How a nanobody's middle loop and its neighbors meet a bacterial DUF6314 protein

The target is a DUF6314 domain-containing protein from the bacterium Pseudooceanicola, and the sequence used here may be one domain of it. The binder is a nanobody, a single antibody domain that reaches its target mainly through three loops, CDR1, CDR2 and CDR3. Numbering simply runs along each chain as shown.

Target sequence: MNLNDFEGIWALERQVSNAIGPDAVFAGHARFVQDEEGLILTEEGRMTIEGQVPMQGVRQYLWRQEGADIVVLFDDGRFFHRFHPDGTPEAGHDCAPDVYQVAYDFTAWPVWTARWQVVGPRKDYLMTSRYTRA
Starting nanobody: QVQLQESGGGLVQAGGSLRLSCKASGIIIFNAKMTWYRQAPGKERELVALILADGTRMTVDSVKGRFTISRDNVQNTVYLEMNNLKPEDTAVYYCNARAYPEKPDYWGQGTQVTVSS

In silico complex, binder last:
Amino acid sequence: MNLNDFEGIWALERQVSNAIGPDAVFAGHARFVQDEEGLILTEEGRMTIEGQVPMQGVRQYLWRQEGADIVVLFDDGRFFHRFHPDGTPEAGHDCAPDVYQVAYDFTAWPVWTARWQVVGPRKDYLMTSRYTRA
Amino acid sequence: QVQLQESGGGLVQAGGSLRLSCKASGIIIFNAKMTWYRQAPGKERELVALILADGTRMTVDSVKGRFTISRDNVQNTVYLEMNNLKPEDTAVYYCNARAYPEKPDYWGQGTQVTVSS
Repeated sequence: MNLNDFEGIWALERQVSNAIGPDAVFAGHARFVQDEEGLILTEEGRMTIEGQVPMQGVRQYLWRQEGADIVVLFDDGRFFHRFHPDGTPEAGHDCAPDVYQVAYDFTAWPVWTARWQVVGPRKDYLMTSRYTRA
Repeated sequence: QVQLQESGGGLVQAGGSLRLSCKASGIIIFNAKMTWYRQAPGKERELVALILADGTRMTVDSVKGRFTISRDNVQNTVYLEMNNLKPEDTAVYYCNARAYPEKPDYWGQGTQVTVSS
């Protein structure tokens, strides 16, 4: 697969399993839209954190093709991580004092998942996201 | 010493707009959860909007589509863009920062927003 295979709208379901804080669920959509350099990913939906009122949440990343890899940038252009869009790639990002690790699974395309593990002095959570064509 | 200084409040007519600022010193806002709260007279302080370290922005239903939280990491400042203001939005608005759970939250002094009919 390459960057263009992601374009369009995906239903997004996300679960946060938190060892030292509240669990959360998210339901919404991921939209990949072309810009001049690749795709803009916008995730938007409803976040329900255990013990809190539901809120509307939005997050943006920039996705770029670099050879056979996809490079993911924060919305301000800072580097986040990179991966090969095939099989079950893994990547990491150090955001001191926290460490972010992701495992993607593309083996059931067009259904795909991202599993984030975030560990730091006061963070210890697993975030699983499932993307299906909308 | 951590300090949060809110500004940008004032008197505005219903339907108007304001931009609140929260300038931080002694803490790097990029690594923190930054939250706007408000408190009207005789009411409990309530959450309005927050921005997480990963850039996720969240808003409560009562201000959805009207208020937007953002940040400027260079100026170490968090903003609340308030549009289509209603008399119900009248309150003191407080900036809150949490970087680590083992340290207390940091609070600003608040800035008054008054929306007249």

Structures and outcomes alike are computed, not measured: a structure prediction model scores each modelled interface, and that score decides how an effect on binding is called.

In the starting model, CDR2 lies along a target strand. The backbones of binder Arg57 and Thr59 pair with those of target Val58 and Gln56, while Leu50, Met58 and the framework residue Val60 cover target Met55, with Met58 also reaching Met47. Charge pairs flank this strip: binder Asp54 with target Arg59, and binder Asp61 with target Arg46. Lys64 lies against Gln56. In CDR1, Phe30 rests on target Arg78. In CDR3, Tyr100 touches target Pro97 and Arg122, Pro101 also meets Arg122, and Glu102 forms a salt bridge with it. This design is the first reference, and a candidate replaces it only by outperforming it.

The first candidate has aspartate in place of Phe30 in CDR1 and tryptophan in place of Asp54 in CDR2. It underperforms the reference in silico, which therefore stays. Asp30 loses the contact with target Arg78. Trp54 gives up the salt bridge with Arg59 but gains Phe74, Cys95 and Tyr100, including a hydrogen bond to Tyr100. Perhaps the new aromatic contacts do not repay the lost charge pair, though the two swaps cannot be separated.

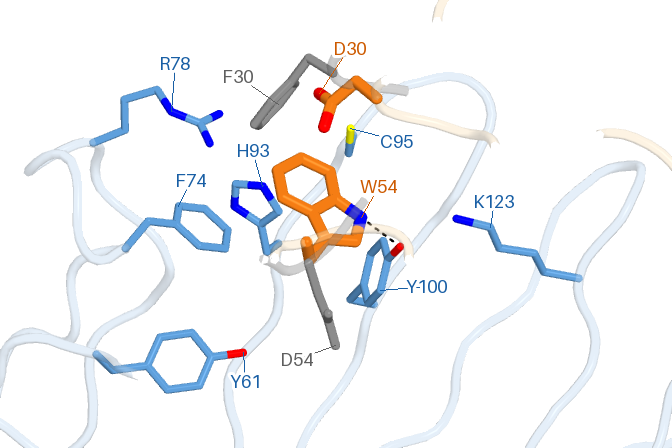
Close-up of tryptophan in place of Asp54 and aspartate in place of Phe30, with the old side chains gray, the new ones orange and target residues including Phe74, Arg78 and Tyr100 blue. Each close-up shows one of several predicted models, with close polar atoms joined by dashes; the text goes by what most predictions agree on, which may be fewer bonds.

Next come tryptophan in place of Thr56 and glutamate in place of Met58, both in CDR2. In silico, this pair underperforms by a wide margin, and neither swap is kept. Thr56 had only light contact with target Val58 and Arg59, whereas Met58 covered Met47 and Met55. The model settles on no reliable placement for the variant, so its new contacts cannot be read. A likely problem is glutamate's charge beside two nonpolar methionines.

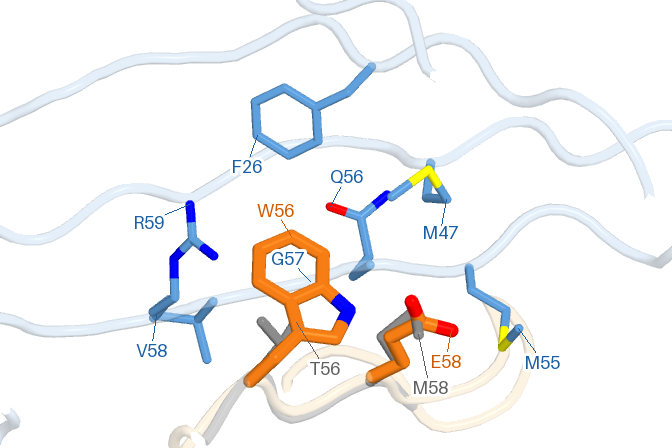
Close-up of tryptophan in place of Thr56 and glutamate in place of Met58, near target Met47, Met55 and Arg59.

Another candidate carries glycine in place of Asn31 in CDR1 and phenylalanine in place of Tyr100 in CDR3. It underperforms in silico, leaving the reference unchanged. Asn31 had brushed target Cys95 and Ala96; Gly31 instead makes a hydrogen bond to Lys123 through its own backbone. Phe100 keeps Arg122 but trades Pro97 for Pro121. Elsewhere, Pro101 gains Ile20 while Arg57 loses its side-chain contact with Val58. With gains and losses this mixed, the contacts do not explain the result.

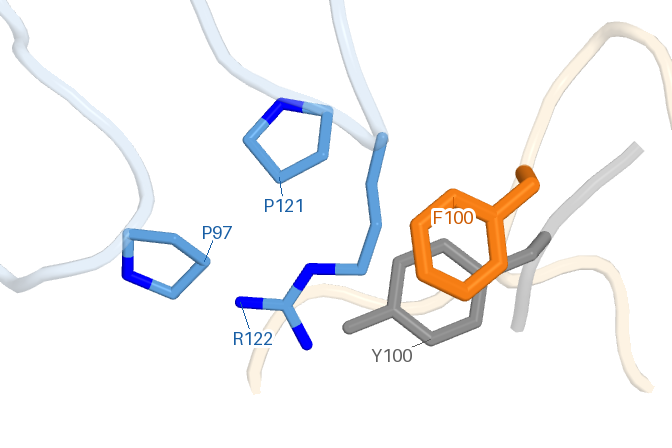
Close-up of phenylalanine in place of Tyr100, with target Pro97, Pro121 and Arg122.

In CDR2, proline now stands in place of Asp54 and valine in place of Thr59. The candidate falls far short of the reference in silico, and both swaps are dropped. Asp54 supplied the salt bridge to target Arg59, and Thr59 the backbone pairing with Gln56. No trustworthy pose emerges to show what replaces them. Proline has no charge to offer Arg59, which may be part of the cost.

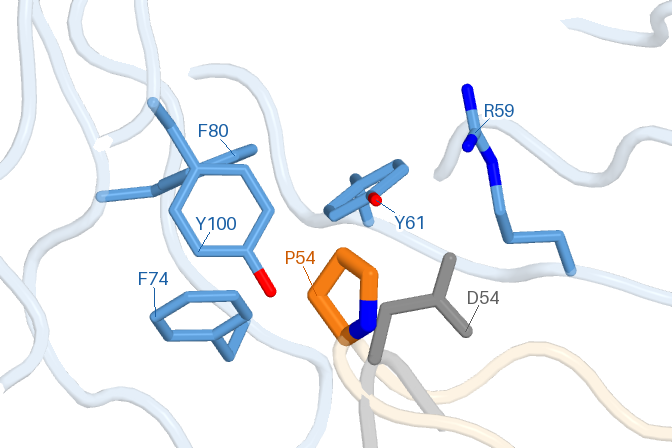
Close-up of proline in place of Asp54, with target Arg59, Tyr61 and Phe74.

The following candidate combines proline in place of Thr59 in CDR2 with glutamate in place of Tyr100 in CDR3. It, too, underperforms heavily in silico, so the reference holds. Glutamate might look attractive near the positive charge of target Arg122, but the modelled complex is too uncertain to show whether they meet. Proline lacks a backbone N–H and often disturbs strand pairing, a plausible source of trouble where Thr59 had paired with Gln56.

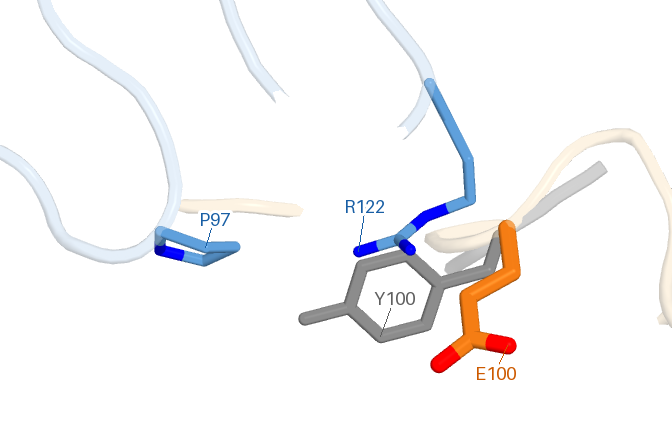
Close-up of glutamate in place of Tyr100, with target Pro97 and Arg122.

Two larger aromatic side chains come next in CDR2: tryptophan in place of Met58 and phenylalanine in place of Thr59. The reference outperforms this candidate by a large margin in silico and is retained. Met58 had fitted against target Met47 and Met55, beside the backbone pairing of Thr59 with Gln56. The variant's placement is unreliable, so the fate of those contacts is unknown. The added bulk may simply crowd this strip.

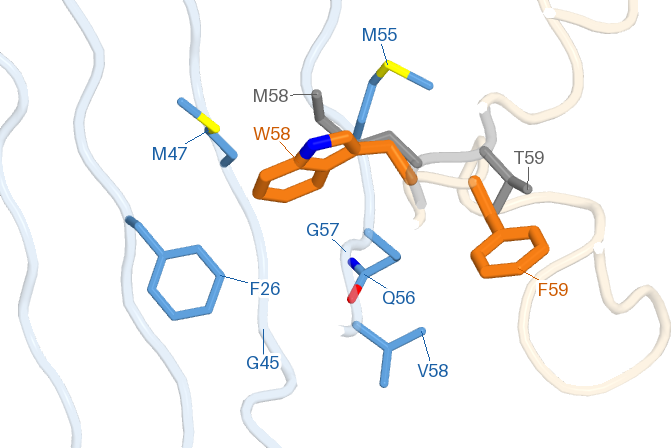
Close-up of tryptophan in place of Met58 and phenylalanine in place of Thr59, near target Met47, Met55 and Gln56.

A triple swap in CDR2 puts tryptophan in place of Leu50, tryptophan in place of Asp54 and asparagine in place of Thr59. Its in silico performance is far below that of the reference, and none of the three is carried forward. The positions had supplied, in turn, contact with target Met55, the salt bridge with Arg59 and the backbone pairing with Gln56. Without a dependable pose, the new contacts stay unknown. Two tryptophans may be more bulk than the site accepts, but asparagine could share the blame.

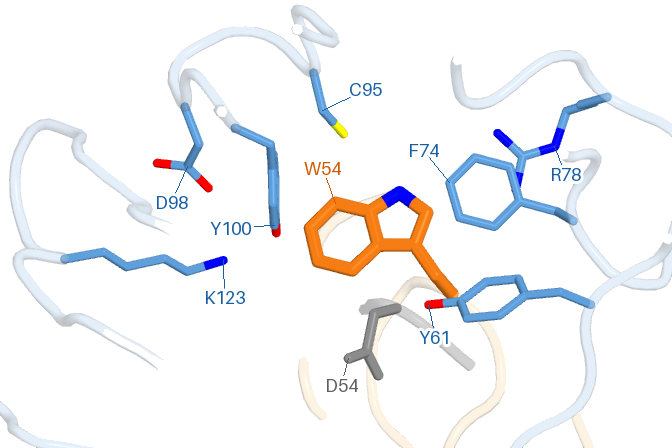
Close-up of tryptophan in place of Asp54, with the variant laid onto the earlier design's pose near target Arg59, Tyr61 and Phe74.

The next candidate has leucine in place of Thr56 in CDR2 and aspartate in place of Lys103 in CDR3. It outperforms the reference in silico and becomes the new one, with both swaps carried forward. Thr56 had barely met the target, while Leu56 rests on Gly57 and Arg59. Position 103 shows no lasting contact before or after. Asn73 gains a hydrogen bond to Asp76, and Tyr100 reaches Lys123. Against that, Leu50, Arg57 and Pro101 lose contacts, and Lys64 comes near the like-charged Arg46. Leucine's larger nonpolar surface may help, but the pair was tested only together.

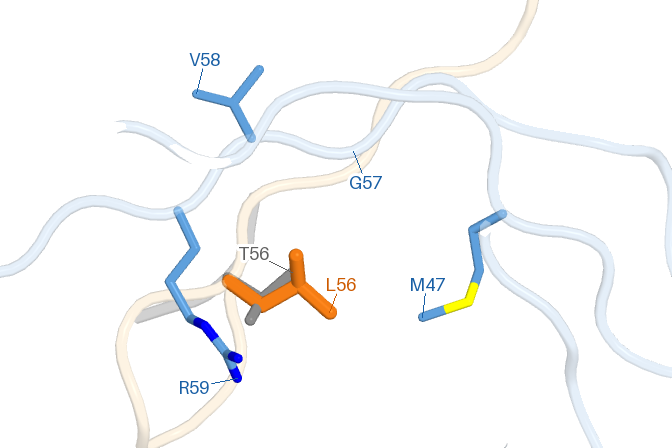
Close-up of leucine in place of Thr56, with target Met47, Gly57, Val58 and Arg59.

Against this updated reference, a candidate places tryptophan in place of Phe30, valine in place of Leu56 and asparagine in place of Tyr100. It underperforms in silico, so Phe30, Leu56 and Tyr100 remain. Trp30 keeps target Arg78 but loses Phe74; Val56 keeps Arg59 but loses Gly57; Asn100 touches Arg122 rather than Lys123. The Asp54–Arg59 salt bridge and the Asn73–Asp76 hydrogen bond also vanish, while Lys64 moves away from Arg46. Loss of the salt bridge is a reasonable suspect, though no single swap can be blamed.

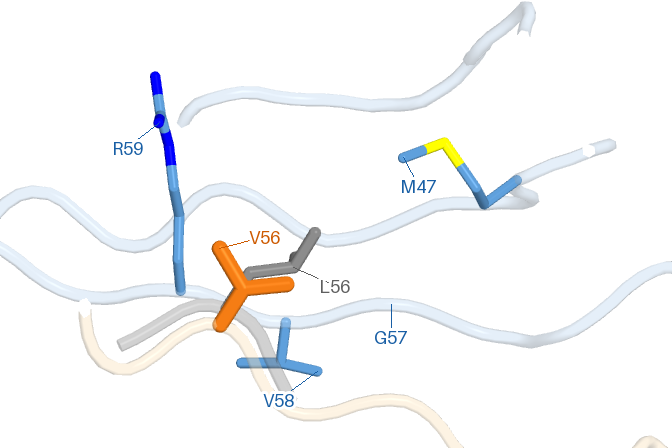
Close-up of valine in place of Leu56, with target Met47, Gly57, Val58 and Arg59.

Tyrosine in place of Leu50 and asparagine in place of Asp54 make up the next CDR2 candidate. In silico it underperforms, and the reference stands. Tyr50 actually makes firmer contact with target Met55 than Leu50 did, and Leu47 joins it there. Asn54, however, only grazes Arg59 and Phe74. Phe30 swaps Phe74 for Asp76, and the Asn73 hydrogen bond is lost. Asparagine is neutral and cannot replace aspartate's charge pairing with Arg59, which may outweigh the gains.

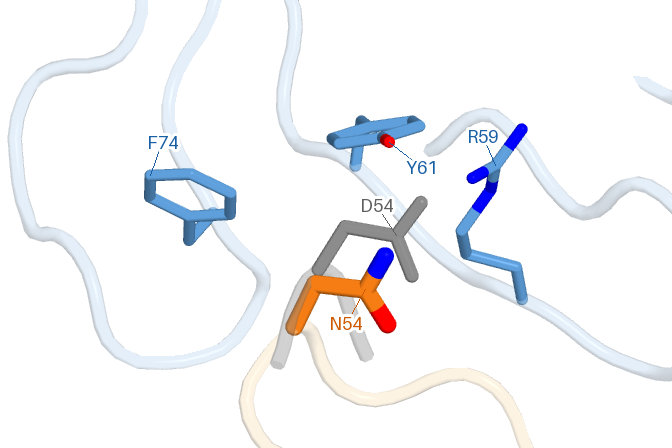
Close-up of asparagine in place of Asp54, with target Arg59, Tyr61 and Phe74.

Still in CDR2, lysine goes in place of Ala53 and leucine in place of Met58. This candidate outperforms the reference in silico, and both swaps enter the new reference. Ala53 had no lasting contact; Lys53 lightly touches target Cys95. Leu58 covers the same Met47 and Met55 as Met58 did, one nonpolar side chain standing in for another. Phe30 loses Phe74 and Tyr100 loses Lys123, so the listed contacts do not account for the improvement.

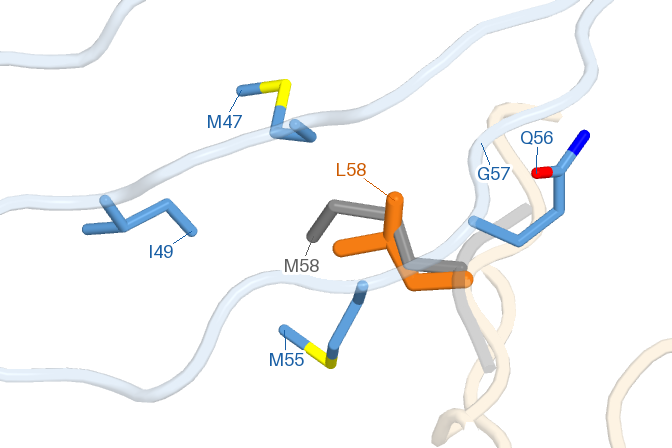
Close-up of leucine in place of Met58, with target Met47, Met55 and Gln56.

Three more CDR2 swaps arrive together: aspartate in place of Leu56, glutamine in place of Arg57 and proline in place of Thr59. The candidate underperforms severely in silico, and the reference is untouched. Leu56 had covered target Met47, Gly57 and Arg59, while Arg57 and Thr59 paired through their backbones with Val58 and Gln56. The variant has no dependable pose. Proline's poor fit to strand pairing may contribute, but the swaps cannot be told apart.

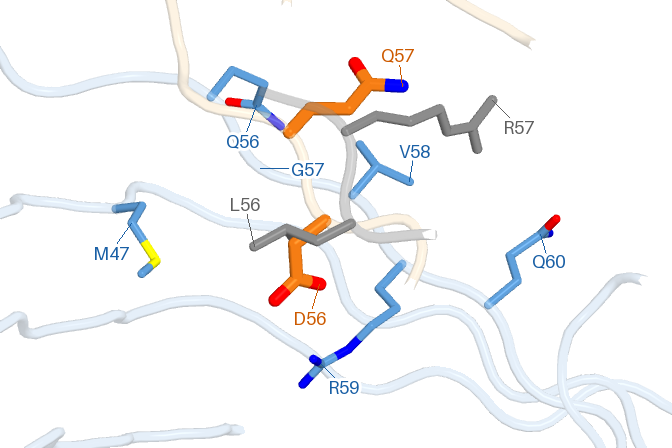
Close-up of aspartate in place of Leu56 and glutamine in place of Arg57, with the variant laid onto the earlier design's pose near target Met47, Val58 and Arg59.

The next candidate brings isoleucine in place of Lys33 in CDR1, and asparagine in place of Ala99 and histidine in place of Tyr100 in CDR3. It outperforms the reference in silico, and all three swaps are adopted. Positions 33 and 99 make no lasting target contact before or after. His100 keeps Arg122 and adds a hydrogen bond to Asp124. The binder also shifts: Asn31 meets Cys95, Leu50 regains Met55, and the backbone of Asp54 bonds to Tyr61. Histidine's polar ring may suit this charged patch, though the shift could reflect any of the swaps.

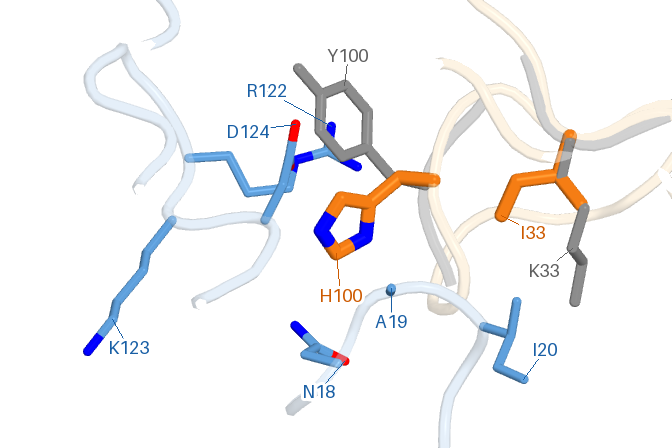
Close-up of histidine in place of Tyr100 and isoleucine in place of Lys33, with the old binder laid onto the new pose near target Arg122, Lys123 and Asp124.

A further candidate carries methionine in place of Phe30 and histidine in place of Leu56. It underperforms by a large margin in silico, and neither swap is retained. Met30 loses target Arg78. His56 still touches Arg59 but no longer covers Gly57 and Val58, as Leu56 did. Histidine is more polar than leucine, which may make it a poorer cover here, but the loss at position 30 may matter as well.

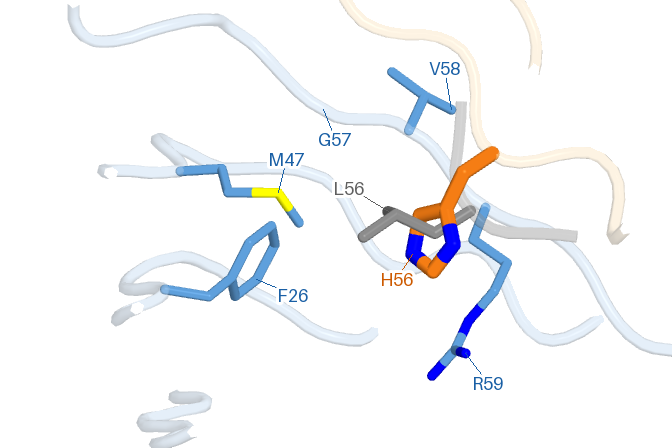
Close-up of histidine in place of Leu56, with target Met47, Gly57, Val58 and Arg59.

Tyrosine in place of Leu52 and glycine in place of Leu56 form another CDR2 candidate. In silico, it trails the reference badly, and both leucines stay. Tyr52 only skims target Ile49 and Arg59, and Gly56 leaves just faint contact with Val58 and Arg59. The pose moves: Asp54 touches Phe74 but loses its bond to Tyr61, while Asn31 and Leu50 lose Cys95 and Met55. Glycine has no side chain to cover the strand, a likely but unisolated cause.

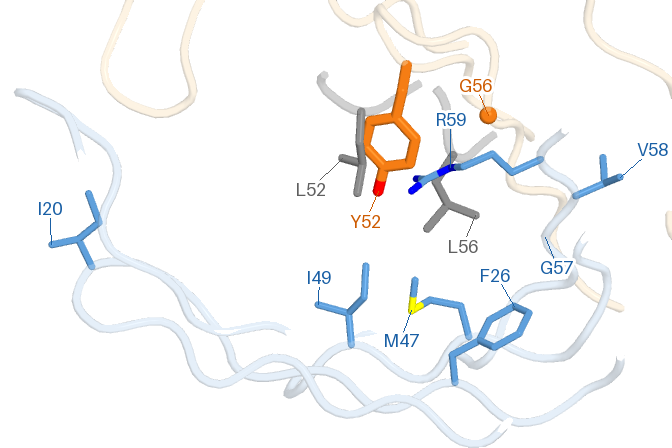
Close-up of glycine in place of Leu56 and tyrosine in place of Leu52, with target Ile49, Gly57, Val58 and Arg59.

The overall best is therefore the candidate with Ile33, Asn99 and His100, which also carries Lys53, Leu56, Leu58 and Asp103 from earlier rounds. It outperforms the starting design by a large margin in silico, with a confident modelled interface. That model also shows Lys53 in a salt bridge with target Asp124, and Asp103 in one with Arg122.

Final nanobody: QVQLQESGGGLVQAGGSLRLSCKASGIIIFNAIMTWYRQAPGKERELVALILKDGLRLTVDSVKGRFTISRDNVQNTVYLEMNNLKPEDTAVYYCNARNHPEDPDYWGQGTQVTVSS

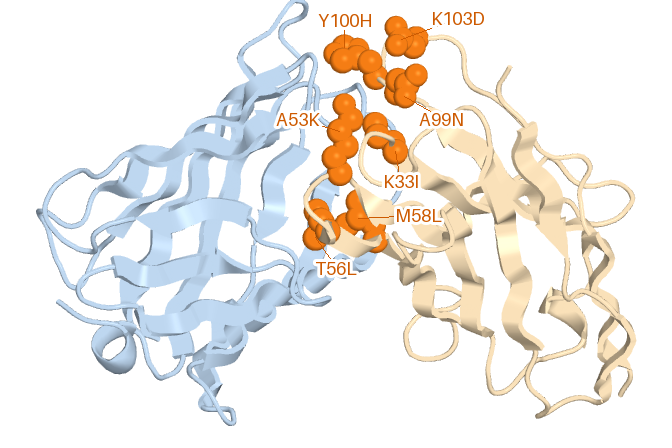
The whole final complex, with the target pale blue, the binder pale orange and the side chains that differ from the start shown as orange spheres.

What the predictions favor is a CDR2 that lies along the target strand and keeps its backbone pairing at Arg57 and Thr59. Every replacement tried for Thr59 did badly, though always alongside other swaps, and proline is an especially doubtful choice there. Position 56 favors leucine over the smaller, polar, charged or very bulky side chains tried. Position 58 favors a mid-sized nonpolar side chain over target Met47 and Met55, rather than glutamate or tryptophan. Leu50 also serves Met55, and neither aromatic replacement helped in combination.

Charge matters at the edges. An acid at position 54 suits target Arg59; tryptophan, proline and asparagine all accompanied poorer results. Asp61, never varied, faces Arg46. Lys53 and Asp103 offer matching charges to Asp124 and Arg122, although neither was tested alone. Phe30 remains the safest choice beside Arg78, and histidine at position 100 is favored near Arg122 and Asp124, with its separate contribution unproven. The main things to avoid are breaking the strand pairing, burying charge against the methionines, and giving up the Asp54 salt bridge for extra aromatic contact.